Student: The target is the low molecular weight protein-tyrosine-phosphatase etp from Corynebacterium.

Target sequence: MTSVLFVCTANICRSPLAEALWRHRGFQASSAGVAARNGLPMHELSLAELRRRGVPAAPQSGDSSGSQPGTSRLATAREIREADVVLCMEAEHRAALTRIAPAAIAKTFTLPEYAAILRDHPGSTPREAHRKRRGYQESDIADPIGGTAEDFKECADRIDALLDVIGQHMA

Starting minibinder: QSLVEEFREEPTESALFLLGMRVIMEATDEQVEKFRKLKHKFRKSSGKEKEKVAEELHDLFQEALN

Modelled complex:
Amino acid sequence: MTSVLFVCTANICRSPLAEALWRHRGFQASSAGVAARNGLPMHELSLAELRRRGVPAAPQSGDSSGSQPGTSRLATAREIREADVVLCMEAEHRAALTRIAPAAIAKTFTLPEYAAILRDHPGSTPREAHRKRRGYQESDIADPIGGTAEDFKECADRIDALLDVIGQHMA
Amino acid sequence: QSLVEEFREEPTESALFLLGMRVIMEATDEQVEKFRKLKHKFRKSSGKEKEKVAEELHDLFQEALN
Repeated sequence: MTSVLFVCTANICRSPLAEALWRHRGFQASSAGVAARNGLPMHELSLAELRRRGVPAAPQSGDSSGSQPGTSRLATAREIREADVVLCMEAEHRAALTRIAPAAIAKTFTLPEYAAILRDHPGSTPREAHRKRRGYQESDIADPIGGTAEDFKECADRIDALLDVIGQHMA
Repeated sequence: QSLVEEFREEPTESALFLLGMRVIMEATDEQVEKFRKLKHKFRKSSGKEKEKVAEELHDLFQEALN
């Protein structure tokens, strides 16, 4: 089963939301941040968006006990290399991930970019999507932190819709 | 220090992102909260308001990262 690593900056708003939504669809996922302090809980407004959708928060990645809800953590080169695909929220995240693990460039995409490629080219593997990425200029998923509950809702709605596209068109 | 001065001269998205990562990792919780609000305002503002917010961000970067 294809494993996805979702990445944002702090691993408290966007990437843990995406992880929970993807797991709820029955897929393997984990999440991390490029500038995360370890051990912080998911943001309450992102949790509210999961509750509104009836989706439980994901457990801590790598925690076989299942007793701890997931908390923030810094992305490691090993995790990036081990994931089958890495999906992040902004072009700046993609750049940071490539600096951490240069060999992973062919499987590292922004979420909007990957969805657009798969919509146009259903069934593409990450490597095939990488060869097709030229010409895709999708806008970033902006960080809702510092904003209102509506900003968090809009962010969650967009992530949810993009994950639908990816789930419908992946190999 | 030069990235903070580069941001003051021209507040690019790359400089904002890199300095923001340092604030999140190195600064106090209060400074991180202030950064997050200012970044949100910066992205939503234009013209003179954006210039004022950029100056506030520069002051925060000087305070938090030095």

Tutor: All structures and effects discussed here come from computation, not from experiment.

Student: Say whether p.His40Phe in the binder raises predicted binding.

Tutor: It does. In helix 3, His40 lies against the target's Gly146, Gly147 and Asp151. Phenylalanine keeps those contacts and adds Pro144. Glycines leave the loop's backbone exposed, which probably suits a broad, nonpolar ring. This variant becomes the template, the design that we mutate and compare against.

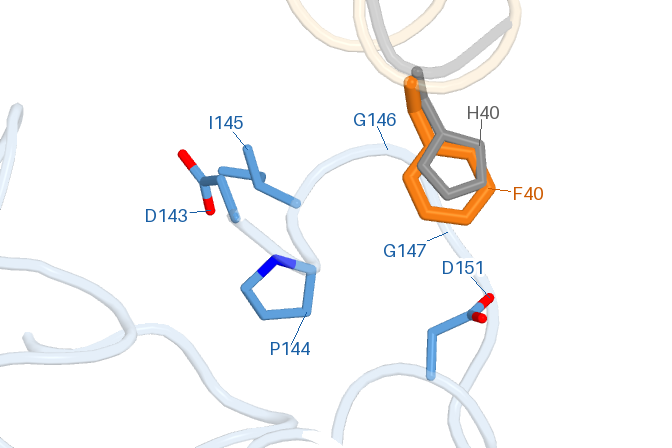
Close-up of p.His40Phe by the target's Pro144, Gly146, Gly147 and Asp151, with the old side chain gray, the new one orange and target residues blue. Only one of the repeated predictions is pictured each time, with dashes for its possible hydrogen bonds; some don't hold up in repeat predictions, and the text doesn't count them.

Student: Would the binder be expected to bind better or worse after p.Val32Ile?

Tutor: Worse, apparently. Val32, also in helix 3, only grazes the target's Arg37, and isoleucine does the same. The extra carbon gains nothing, though the contacts don't explain the decline. Valine stays.

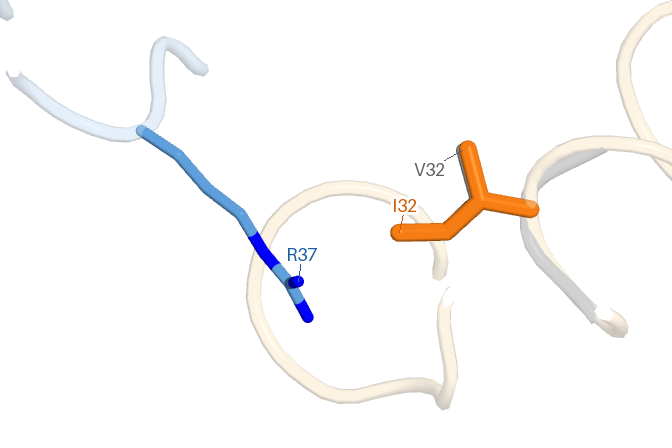
Close-up of p.Val32Ile beside the target's Arg37.

Student: Would you expect p.Met21Phe to destabilise the binder–target complex?

Tutor: Yes, it is likely destabilised a great deal. Met21 in helix 2 rests on the target's Val34 and Ala35. With phenylalanine there is no reliable binding pose, so I can't describe new contacts. A rigid ring may not fit where a flexible chain does. The template is unchanged.

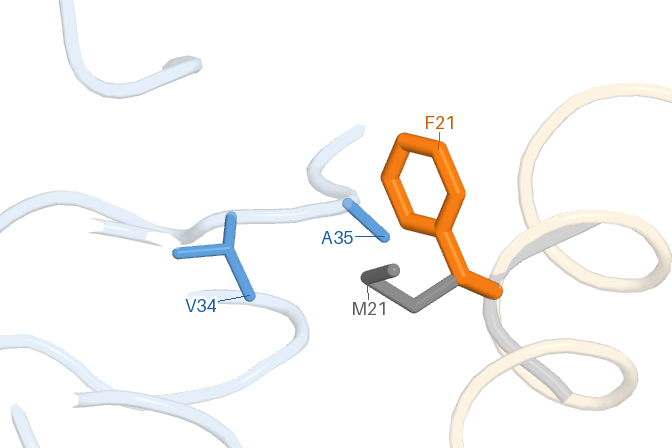
Close-up of p.Met21Phe near the target's Val34 and Ala35, with the variant laid onto the earlier design's pose.

Student: Does p.Val53Ile raise predicted binding?

Tutor: It doesn't; binding is essentially flat. Position 53 is in helix 4, and neither side chain makes lasting contact with the target, so a conservative swap plausibly matters little. We keep valine.

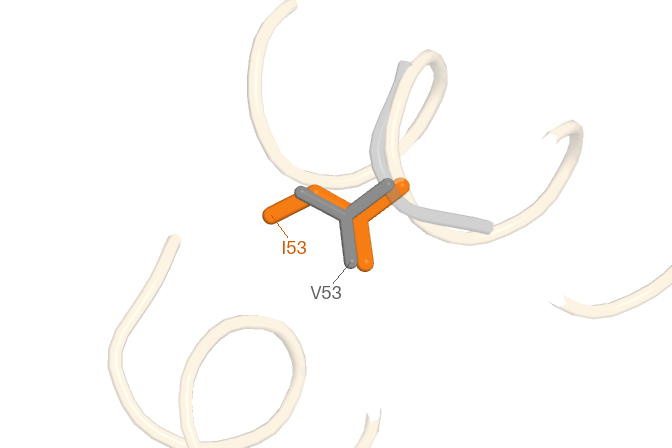
Close-up of p.Val53Ile, with no target residue near enough to be drawn.

Student: Is predicted binding better or worse after p.Met21Ala/p.Arg36Tyr?

Tutor: Better. Ala21 gives up the target's Val34 and only brushes Ala35. In helix 3, Tyr36 lies against the target's Ile145 as arginine did, now offering an uncharged ring to that hydrophobic side chain. Elsewhere, the binder's Met25 trades Ala36 for Leu74, and its Lys39 gains a salt bridge to Asp143. A smaller residue at 21 may let the helices settle differently, but this step can't divide the credit. Both mutations enter the template.

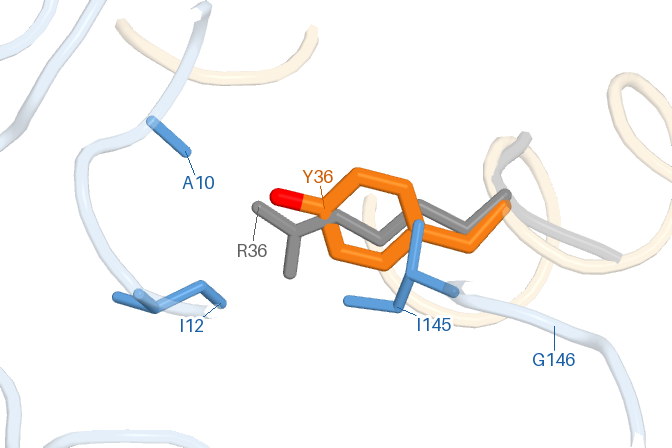
Close-up of p.Arg36Tyr with the target's Ala10, Ile12, Ile145 and Gly146.

Student: Would you expect p.Phe40Leu to destabilise the complex?

Tutor: Yes, probably severely. Phe40 covers the target's Gly146, Gly147 and Asp151, whereas leucine reaches only Gly146. Being hydrophobic seems insufficient here: a branched chain lacks the flat face that spans this loop. Phe40 remains.

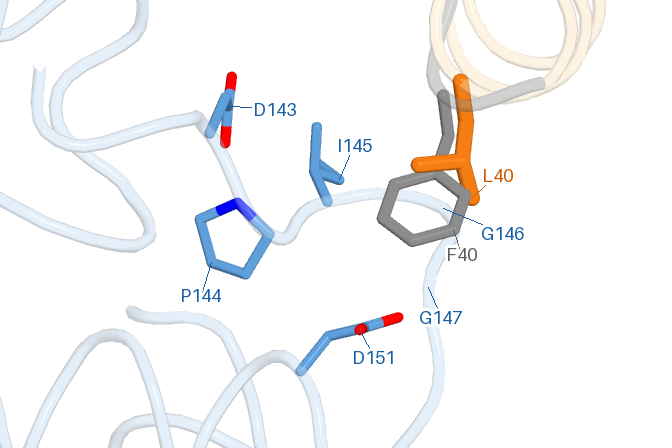
Close-up of p.Phe40Leu by the target's Gly146, Gly147 and Asp151.

Student: Say whether p.Glu13Arg raises modelled binding.

Tutor: It does. Glu13 in helix 2 hardly meets the target's Glu92, while arginine packs against it. Replacing a negative charge with a positive one beside an acid probably helps, although no salt bridge appears. The binder's Arg43 also gains contact with Ala142, and its Lys39 comes near the target's Arg14, a like charge. Arg13 joins the template.

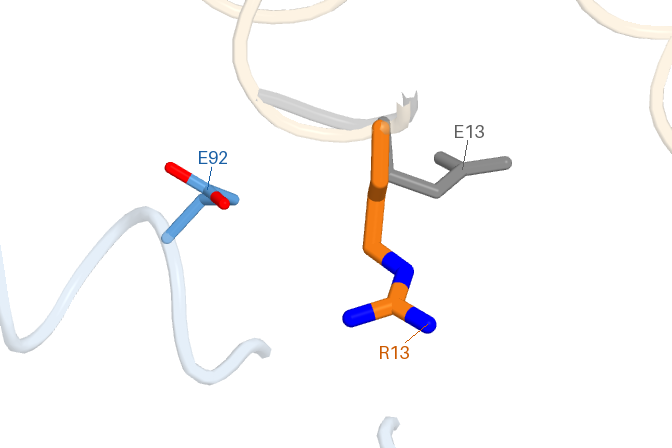
Close-up of p.Glu13Arg beside the target's Glu92.

Student: Should the binder bind better or worse after p.Ile24Met?

Tutor: Worse, by the prediction. Ile24 in helix 2 has a backbone hydrogen bond with the target's Arg37. Methionine loses that bond and touches Thr9 and Ala10 instead. Reaching those residues may pull the helix out of its preferred position. Isoleucine is retained.

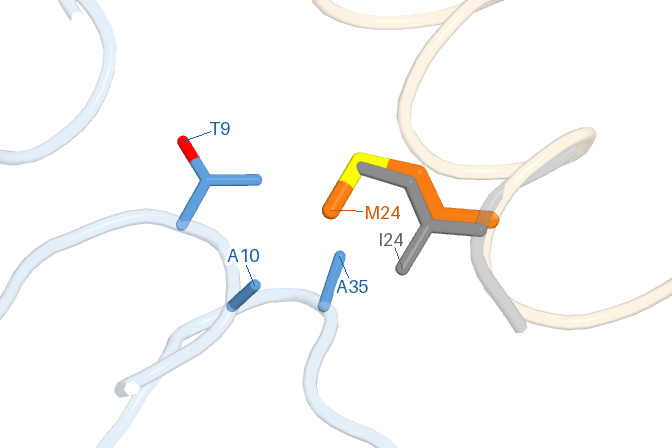
Close-up of p.Ile24Met with the target's Thr9, Ala10 and Ala35.

Student: Would you expect p.Lys44Asp to destabilise the complex?

Tutor: Yes, that is the likely result. Lys44 in helix 3 forms a salt bridge with the target's Asp151. Aspartate is shorter, carries the same charge as that partner and makes no stable contact. The lost ion pair is the natural explanation, and we keep lysine.

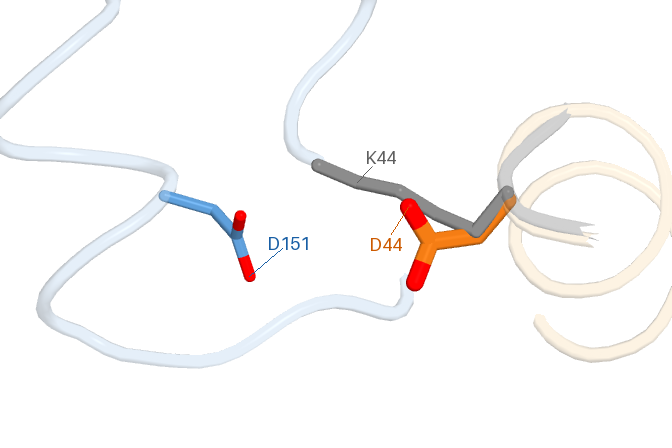
Close-up of p.Lys44Asp near the target's Asp151.

Student: Does p.Ile24Val raise predicted binding?

Tutor: It doesn't; it lowers it. Valine preserves the backbone hydrogen bond with the target's Arg37, but the binder's Phe17 loses touch with Val34. So that bond alone isn't enough. With both methionine and valine falling short, I infer that isoleucine's particular size and shape help seat helix 2. It stays.

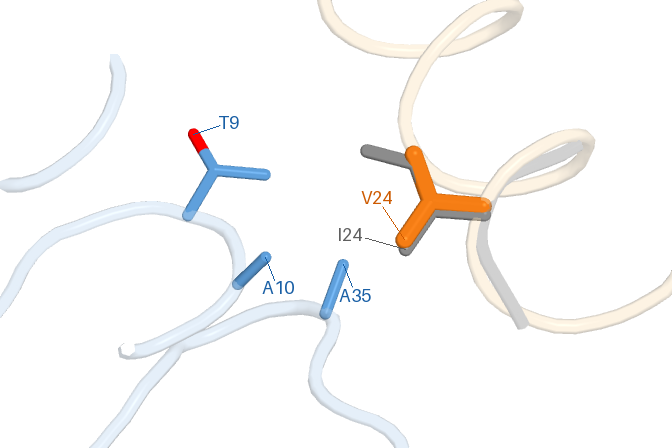
Close-up of p.Ile24Val with the target's Thr9, Ala10 and Ala35.

Student: Is binding expected to be better or worse after p.Tyr36Phe/p.Arg43Val?

Tutor: Worse. Phe36 still leans on the target's Ile145. Arg43, in helix 3, touches Ala142 and hydrogen-bonds to the backbone of Asp143, and valine does neither. The binder's Phe17 picks up Ala96 and its Phe40 picks up Pro144, without making up the difference. I suspect the loss of arginine's reach, but tyrosine's hydroxyl goes in the same step, so the cause is uncertain. Neither mutation is kept.

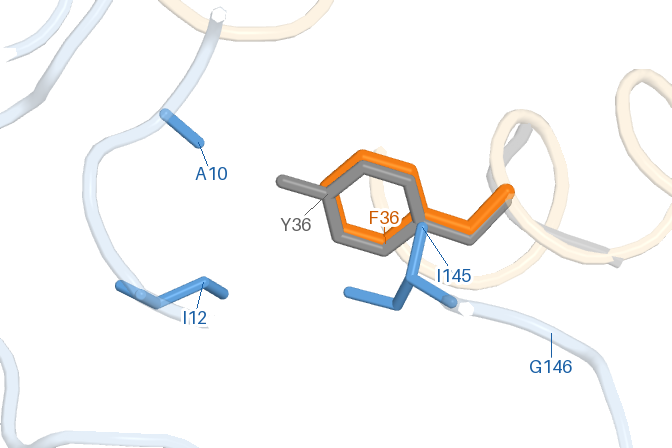
Close-up of p.Tyr36Phe with the target's Ala10, Ile12, Ile145 and Gly146.

Student: Would you expect p.Phe17Tyr to destabilise the complex?

Tutor: Yes, it is likely much less stable. Phe17 in helix 2 sits among the target's Val34, Glu92 and His93. Tyrosine holds on to Glu92 and His93 but loses Val34. Its hydroxyl may be hard to accommodate, displacing the ring. The template keeps phenylalanine.

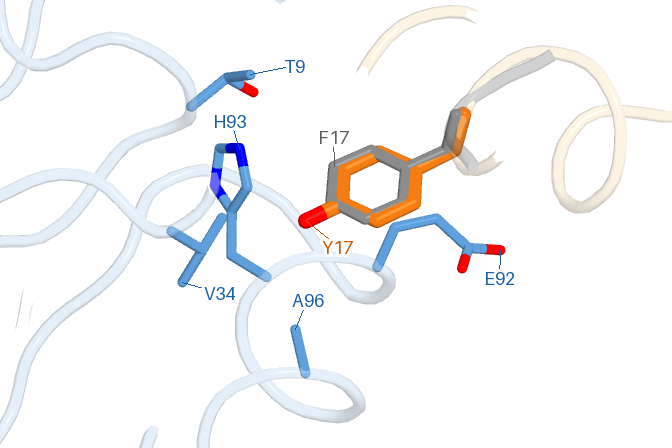
Close-up of p.Phe17Tyr among the target's Val34, Glu92 and His93.

Student: Say whether p.Phe17Leu/p.Lys39Glu raises predicted binding.

Tutor: It doesn't; it lowers it sharply. Leu17 keeps only the target's Val34. In helix 3, Glu39 no longer sits near the target's Arg14 and forfeits lysine's salt bridge with Asp143. The whole binder shifts: its Glu6 pairs with Arg99, and its Ser14 touches Ala95 and makes a backbone hydrogen bond with Glu92. Meanwhile its Met25 leaves Ala35, Tyr36 leaves Ile145 and Phe40 leaves Gly147. Either mutation, or both, could be responsible, and both are dropped.

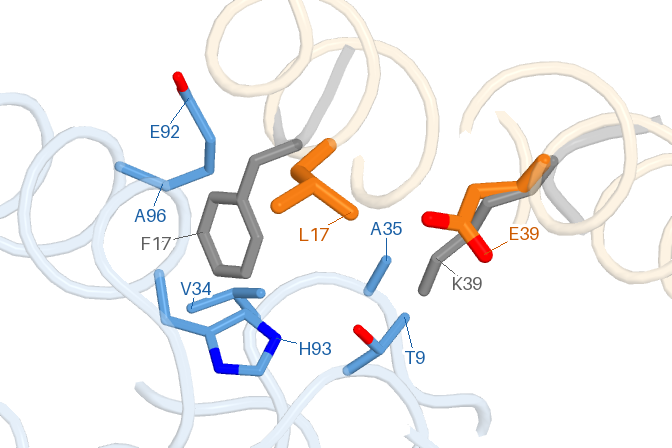
Close-up of p.Phe17Leu/p.Lys39Glu showing the target's Val34, Glu92 and His93, with the old binder laid onto the new pose.

Student: Would the binder be expected to bind better or worse after p.Phe17Ser?

Tutor: Far worse. Small, polar serine touches only the target's Glu92, giving up Val34 and His93. The binder's Lys39 is also no longer close to the target's Arg14, but any relief is outweighed. Tyrosine, leucine and serine each miss part of what phenylalanine covers, suggesting that this site needs all three contacts together. Phe17 stays.

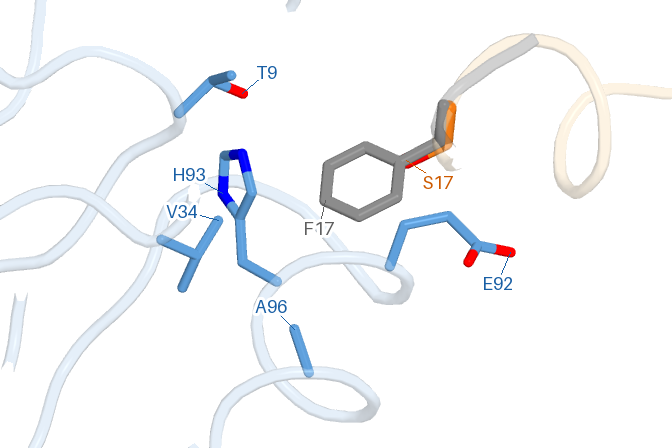
Close-up of p.Phe17Ser among the target's Val34, Glu92 and His93.

Student: Would you expect p.Phe40Tyr to destabilise the complex?

Tutor: No, stability likely stays about the same. Tyrosine keeps the contacts with the target's Gly146, Gly147 and Asp151, and adds a hydrogen bond to Asp151. That bond may only repay the cost of taking the polar groups out of water. Alongside histidine and leucine, this suggests that a six-membered aromatic ring is what counts. We continue with Phe40.

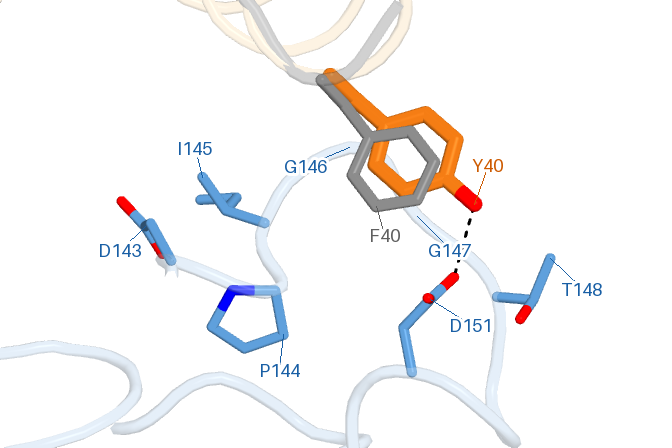
Close-up of p.Phe40Tyr by the target's Gly146, Gly147 and Asp151.

Student: Does p.Val32Trp raise modelled binding?

Tutor: It doesn't; it lowers it greatly. Where valine just skims the target's Arg37, tryptophan presses on both Arg37 and Ile12. Added contact need not mean a better fit: the bulk may disturb Arg37, which bonds with the binder's Ile24, Ala27 and Asp29. Isoleucine's smaller setback also fits a preference for a compact residue, so valine remains.

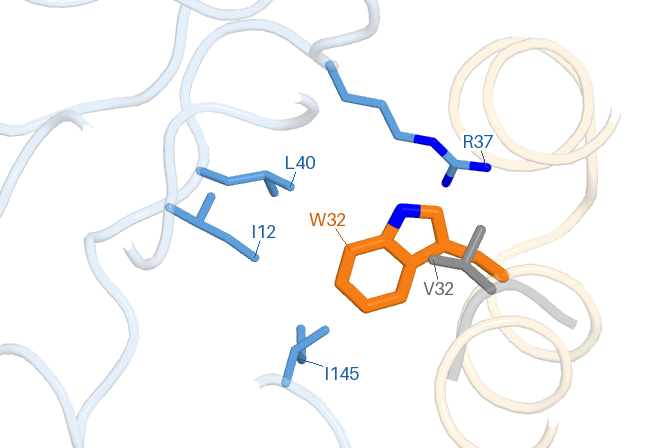
Close-up of p.Val32Trp with the target's Ile12 and Arg37.

Student: Is predicted binding better or worse after p.Ser14Thr?

Tutor: Neither, it should be similar. In the template, the binder's Ser14 in helix 2 makes only glancing contact with the target's Glu92. Threonine hydrogen-bonds to it, but competition from water may leave little net gain. Serine is kept.

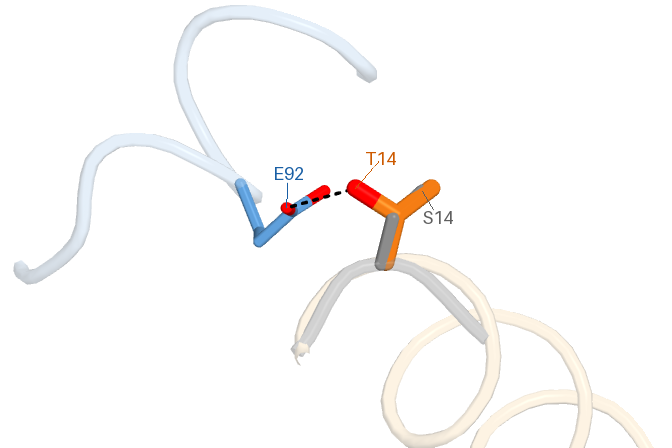
Close-up of p.Ser14Thr beside the target's Glu92.

Student: Which design comes out best overall?

Tutor: The one carrying p.Glu13Arg/p.Met21Ala/p.Arg36Tyr/p.His40Phe. It is predicted to bind far better than the starting design, and its interface is modelled with confidence.

Final sequence: QSLVEEFREEPTRSALFLLGARVIMEATDEQVEKFYKLKFKFRKSSGKEKEKVAEELHDLFQEALN

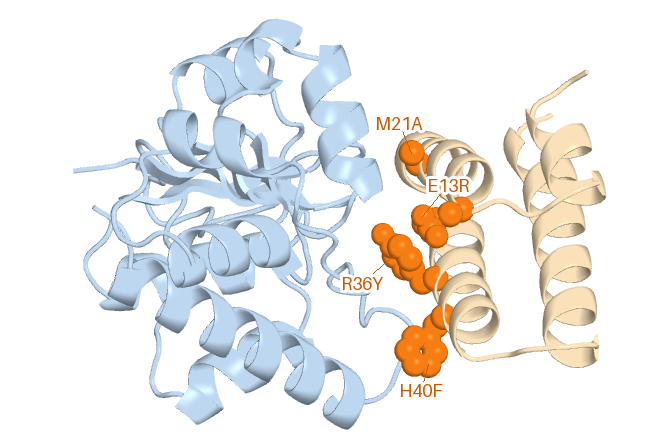
The whole final complex, with the target pale blue, the binder pale orange and side chains that differ from the start as orange spheres.

Student: What does this target want from a binder?

Tutor: The predictions favor two aromatic anchors: phenylalanine at 17 against the target's Val34, Glu92 and His93, and phenylalanine or tyrosine at 40 across Gly146, Gly147 and Asp151. They favor isoleucine at 24, compact valine at 32 and, as a pair, alanine at 21 with tyrosine at 36, the latter resting on Ile145. The binder's Met25 lies on Ala35 and Leu74, while its Ala27 and Asp29 hold Arg37 through a backbone hydrogen bond and a salt bridge, though these three positions are not varied.

They also favor positive side chains facing the target's acidic patches: Arg13 by Glu92 and Lys44 by Asp151. Lys39 and Arg43 near Asp143 look useful too, but that evidence comes only from paired mutations. What they suggest avoiding is bulk at 21 or 32, replacing Phe17 or Ile24, losing the ring at 40, and putting an acid at 13 or 44.